Designing a minibinder against the repressor NsrR

NsrR is a nitric oxide-sensing transcriptional repressor from Gammaproteobacteria. The site considered here combines a helical surface with a short strand and a glycine-rich loop.

Target sequence: MKLTTYTDFGLRALMYLASMPYGQRTSVGEIATHYDISRNHMVKVVAQLVGLGYIHAVRGKGGGIELGKPAAEINIGQVIRALESNLSGIDCNSPGCKLIKICKLQAALKVGMEAFLTAMEDFTLADLVSNRGEIIAILGIPAE

Starting binder, 63 residues in three helices: SEDERYDEVYERFLELVRNDSDDEEEDEELEELIEAAEEMGFDEDFLDIARVFLERREERRAQ

All structures and binding effects described here are computed, and none has been measured. Each variant mutates the parent sequence, meaning the best binder so far.

What follows from p.Asp45Glu, which lengthens a helix 3 residue that hydrogen-bonds to the target's Val28 backbone and pairs with its Arg39? Predicted affinity decreases sharply, and no reliable binding mode emerges. Since the charge is unchanged, aspartate's shorter reach probably matters.

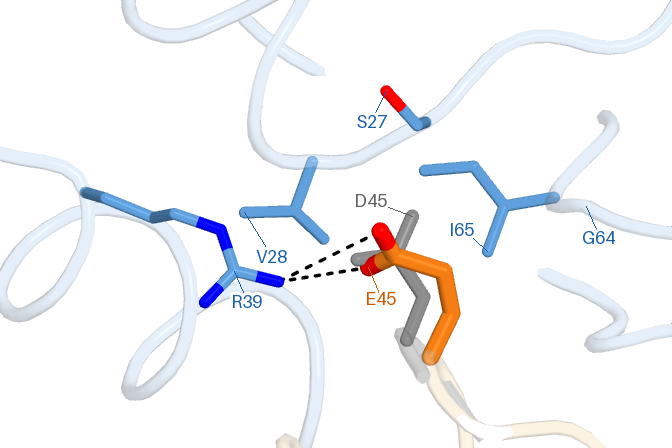
The p.Asp45Glu site, with the old side chain gray, the new one orange, and target residues including Val28 and Arg39 blue. In every panel, a dashed line is a polar contact in that particular model; some don't hold up in repeat predictions, and the text doesn't count them.

How does p.Tyr10Asp/p.Glu44Asp/p.Ile49Val fare? Binder Tyr10 hydrogen-bonds to the target's Ala57 backbone, Glu44 grazes target Arg39, and Ile49 rests against target Val46, Ala47 and Val50. The calculation strongly disfavors the variant and cannot place it with confidence. Shrinking two packing residues may be responsible.

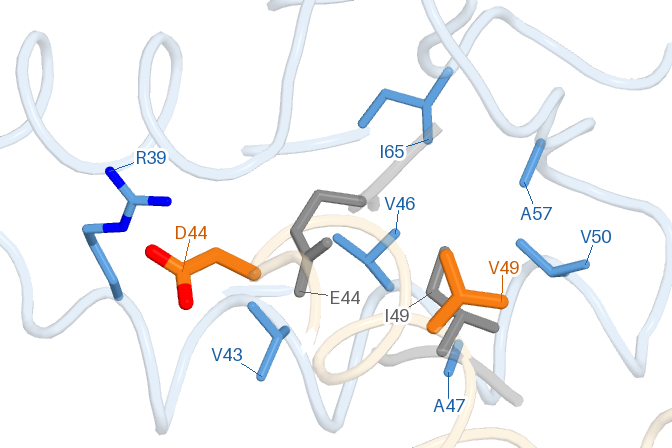
Mutations p.Ile49Val/p.Glu44Asp near target Arg39, Val46, Ala47 and Val50.

Binder loop residue Phe42 has no lasting target contact, so what does p.Phe42Trp do? It is predicted to strengthen binding and joins the parent sequence. Trp42 lies against target Arg59 and Gly60, and binder Asp43 gains a backbone-to-backbone hydrogen bond with that glycine, although binder Glu11 loses its salt bridge to the arginine. The larger ring plausibly helps seat the two loops together.

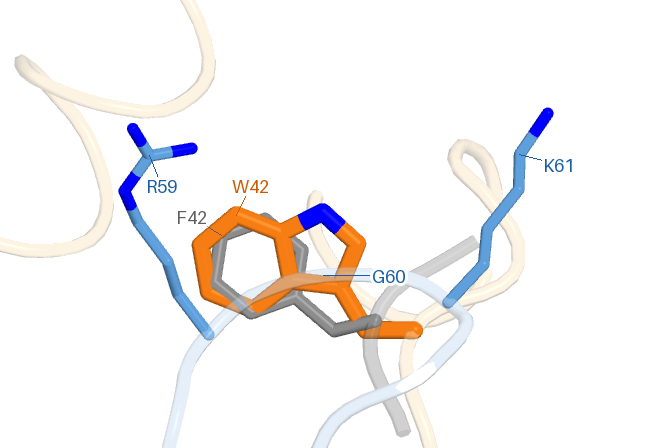
Mutation p.Phe42Trp beside target Arg59, Gly60 and Lys61.

What is the effect of p.Glu2Arg/p.Asp48Ile/p.Phe53Trp? Binder Glu2 has no regular partner, Asp48 forms a salt bridge with target Arg39, and Phe53 covers target Ala47, Val50 and Gly51. The modelled interaction gets much weaker, leaving the pose uncertain. Either the missing charge or crowding by tryptophan could contribute.

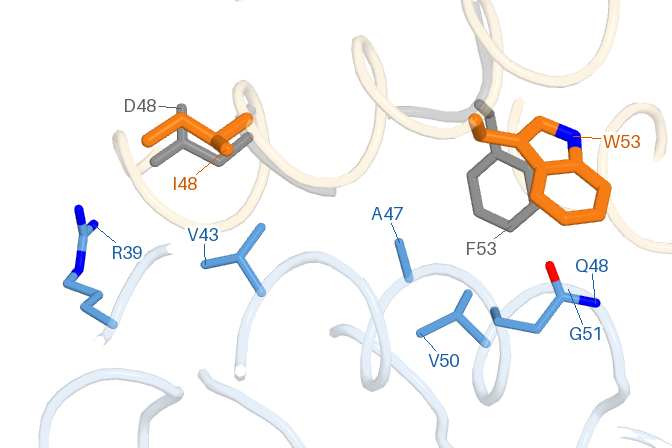
Mutations p.Phe53Trp/p.Asp48Ile with target Arg39, Ala47, Val50 and Gly51.

What about p.Tyr6Gln/p.Tyr10Glu/p.Phe53Tyr? Binder Tyr6 touches target Arg59 and Gly60, Tyr10 bonds to target Ala57, and Phe53 meets the helix around target Ala47. The combination is computed to be unfavorable. Gln6 and Glu10 both make polar contacts with target Arg59, but Tyr53 disengages, and binder Trp42 and Asp43 lose target Gly60. Extra contacts with the arginine apparently cannot compensate.

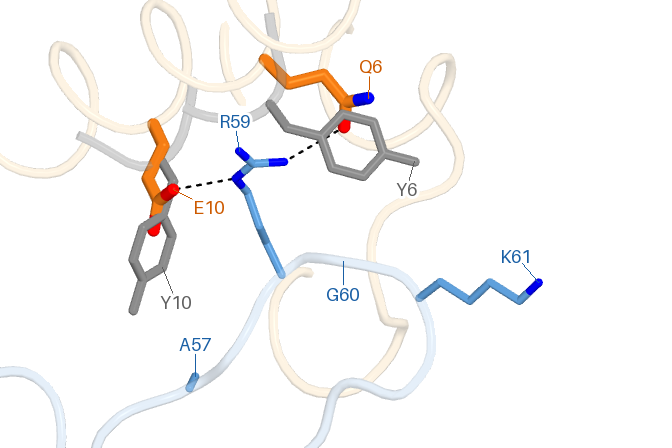
Mutations p.Tyr10Glu/p.Tyr6Gln near target Ala57, Arg59 and Gly60.

Does p.Tyr10Phe/p.Asp43Ser/p.Asp45Tyr help or hurt? The original residues engage, respectively, the target's Ala57 and Arg59, its Gly60 and Gly63, and its Ser27, Val28 and Arg39. The variant is predicted to weaken binding greatly, with no dependable pose. Removing the Tyr10 hydroxyl and Asp45 carboxylate likely sacrifices hydrogen bonds to the target backbone.

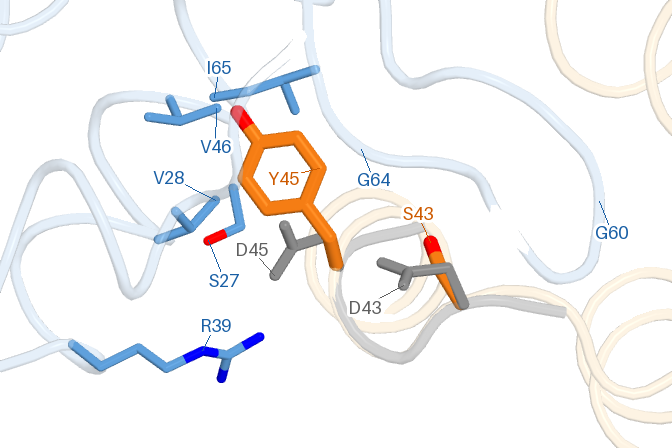
Mutations p.Asp45Tyr/p.Asp43Ser overlaid on the parent pose, with target Val28, Arg39 and Gly60.

What happens with p.Leu14Gln, at a helix 1 position lacking persistent target contact? Predicted affinity is essentially unchanged, and the parent sequence keeps leucine. Glutamine finds no partner either, which probably explains the indifference.

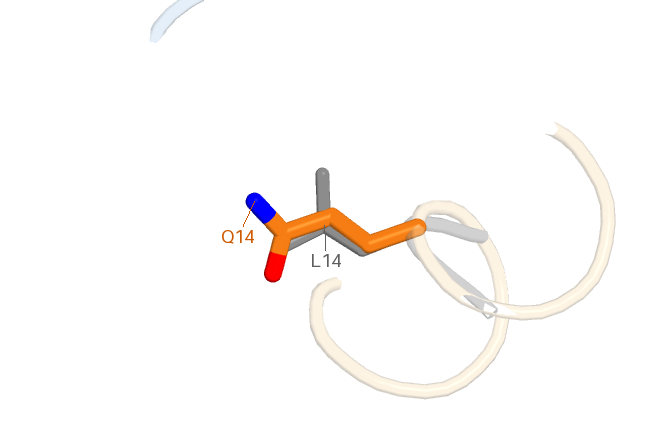
Mutation p.Leu14Gln, with no target residue near enough to draw.

How is p.Phe46Trp/p.Asp48Ser/p.Ile49Val received? Binder Phe46 touches target Ala57, Asp48 pairs with target Arg39, and Ile49 sits on the nonpolar patch around target Val46. It is computed to be highly unfavorable, and its placement is unresolved. Both variants with Val49 fare badly, as do both lacking Asp48, but neither change is tested alone.

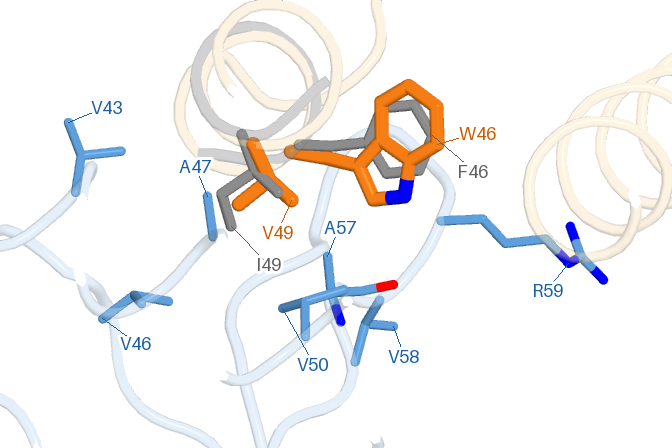
Mutations p.Ile49Val/p.Phe46Trp overlaid on the parent pose, with target Val46, Val50 and Ala57.

Binder Tyr10 bonds to the target's Ala57 backbone and leans on its Arg59, so what does p.Tyr10Trp do by itself? Predicted affinity decreases steeply. Tryptophan touches Ala57 but keeps neither original interaction, suggesting that a bigger ring cannot replace a well-placed hydroxyl.

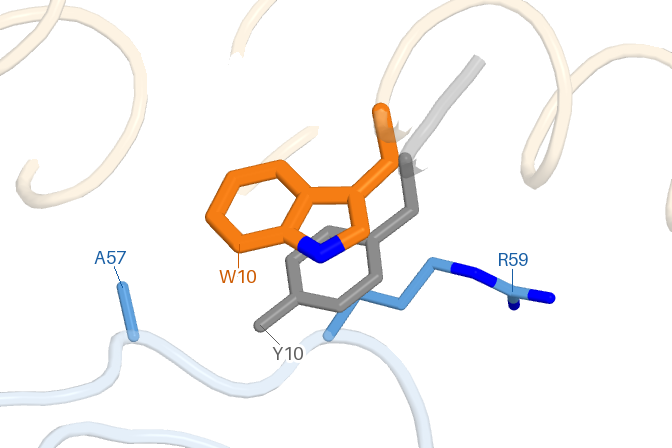
Mutation p.Tyr10Trp beside target Ala57 and Arg59.

Where does p.Glu28Arg/p.Phe53Ile/p.Arg56Phe lead? Binder Glu28 has no stable contact, Phe53 covers target Ala47, Val50 and Gly51, and Arg56 hydrogen-bonds to the target's Tyr6, Gln48 and Lys44 backbone. The modelled interaction gets stronger, and all three mutations are carried forward. Ile53 contacts target Ala47 and Val50, Phe56 lies along target Lys44 and Gln48, and Arg28 stays unengaged. Nonpolar packing may suit this helix better than the lost hydrogen bonds, though no single mutation can be credited.

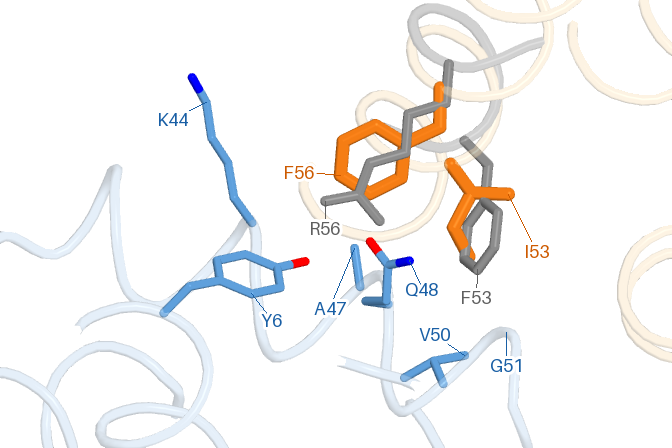
Mutations p.Arg56Phe/p.Phe53Ile with target Lys44, Ala47, Gln48 and Val50.

What comes of p.Trp42Glu/p.Asp45Tyr/p.Val52Lys? Binder Trp42 meets target Arg59 and Gly60, Asp45 holds target Val28 and Arg39, and Val52 touches target Lys44 and Ala47. The set is heavily disfavored by the calculation, which finds no convincing arrangement. Besides removing the ring and the aspartate, it may put like charges together near target Lys44.

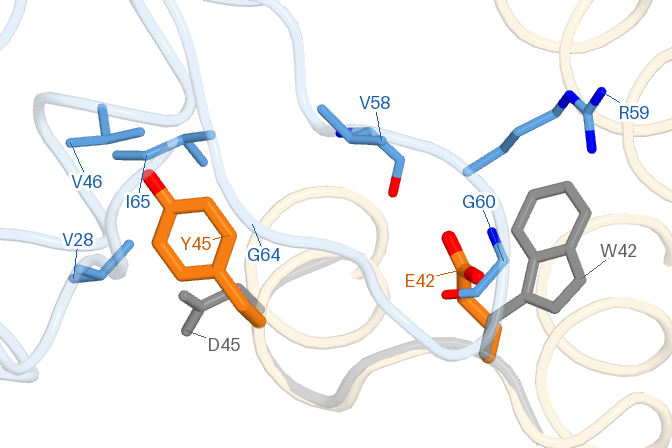
Mutations p.Asp45Tyr/p.Trp42Glu overlaid on the parent pose, with target Val28, Arg59 and Gly60.

How does p.Asp43Thr/p.Glu44Asp/p.Phe46Tyr compare? Binder Asp43 engages target Gly60 and Gly63, Glu44 brushes target Arg39, and Phe46 contacts target Ala57. The change is predicted to weaken binding substantially. Thr43 loses contact, Asp44 bonds to the target's Gly60 backbone, and Tyr46 moves to its Arg59. Binder Val17, Trp42 and Ile53 also lose contacts, suggesting that the whole binder shifts.

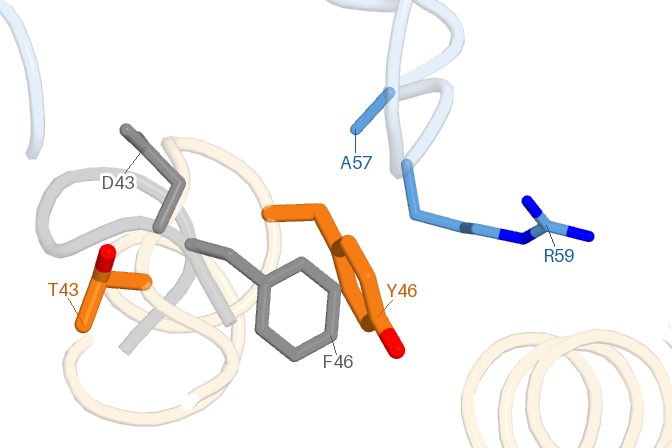
Mutations p.Asp43Thr/p.Phe46Tyr, with the old binder laid onto the new pose near target Ala57 and Arg59.

What results from p.Val17Leu/p.Gly41Tyr/p.Asp45Ser? Binder Val17 rests on target Gly51, Gly41 skims target Lys61, and Asp45 links target Val28 and Arg39. The modelled interaction gets far weaker, with no trustworthy pose. Serine cannot form the salt bridge, and every Asp45 replacement has fared badly, although the other mutations may contribute.

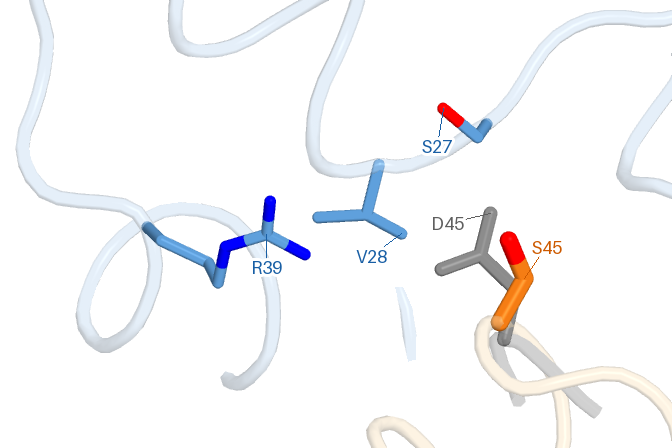
Mutation p.Asp45Ser beside target Ser27, Val28 and Arg39.

What does p.Tyr6Glu/p.Glu44Gln/p.Val52Thr change? Binder Tyr6 lies against target Arg59 and Gly60, Glu44 grazes target Arg39, and Val52 meets target Lys44 and Ala47. Predicted affinity increases, and this becomes the parent sequence. Glu6 only brushes target Arg59, while Gln44 and Thr52 keep their predecessors' contacts. These contacts do not explain the gain.

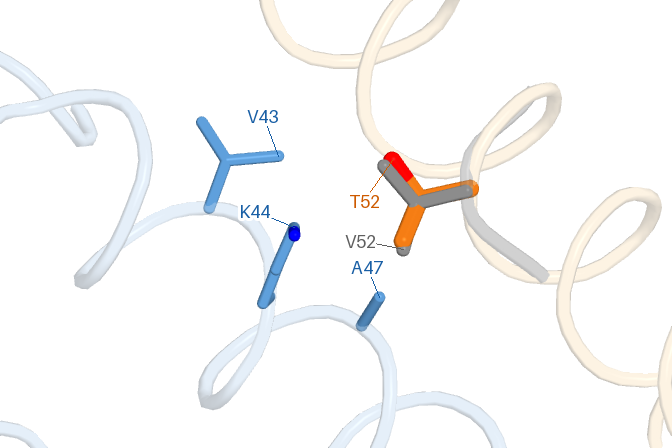
Mutation p.Val52Thr with target Val43, Lys44 and Ala47.

How does p.Glu8Arg/p.Tyr10Trp/p.Asp43Ser turn out? Binder Glu8 has no consistent partner, Tyr10 bonds to target Ala57, and Asp43 engages target Gly60 and Gly63. The calculation disfavors it. Arg8 remains free, Trp10 touches target Ala57 and Arg59 without the hydrogen bond, and Ser43 keeps the backbone bond to target Gly60 but loses Gly63. The earlier single mutation makes Trp10 a likely cause.

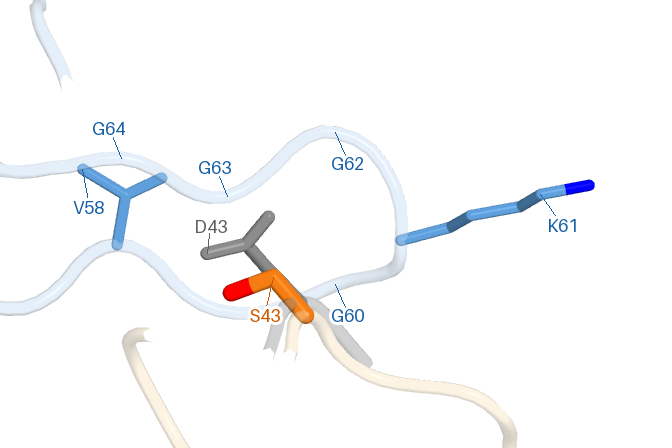
Mutation p.Asp43Ser along the target loop from Val58 to Gly64.

Does p.Asp3Glu matter, given that binder Asp3 makes no sustained contact? The effect is computed to be about neutral, and the mutation is not kept. Glu3 just reaches target Arg59, presumably too lightly to count.

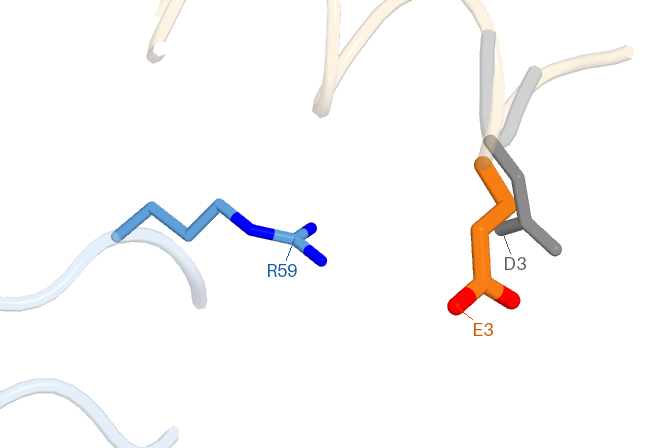
Mutation p.Asp3Glu near target Arg59.

The best design carries p.Tyr6Glu/p.Glu28Arg/p.Phe42Trp/p.Glu44Gln/p.Val52Thr/p.Phe53Ile/p.Arg56Phe. Its predicted binding is far stronger than that of the starting binder, and its interface is modelled with confidence.

Final sequence: SEDEREDEVYERFLELVRNDSDDEEEDRELEELIEAAEEMGWDQDFLDIARTILEFREERRAQ

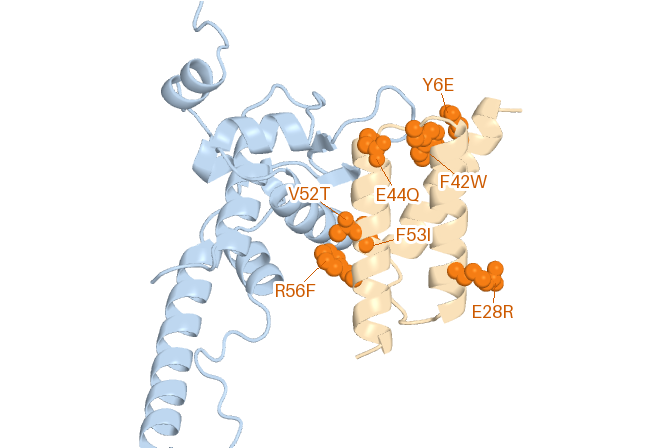
The final complex, with the target pale blue, the binder pale orange, and side chains that differ from the start as orange spheres.

The predictions favor a binder that pairs precise polar contacts with packing on the target's helix and loop. Binder Asp45 and Tyr10 hydrogen-bond to the backbone of target Val28 and Ala57, respectively. Aspartates at binder positions 45 and 48 meet target Arg39, and another at 7 meets target Arg59. The glycine-rich loop is best matched by tryptophan at binder position 42, beside the backbone hydrogen bond from Asp43.

Packing comes from nonpolar binder residues Val17, Phe46, Ile49, Ile53 and Phe56, with the small, branched Thr52, spread over the target's Lys44 to Gly51 stretch and Ala57. The calculations argue most directly against replacing Asp45, even with glutamate, and against tryptophan at position 10. More tentatively, since the evidence comes from combined mutations, they discourage removing the charge at 48, shortening Ile49, or placing tyrosine or tryptophan at 53.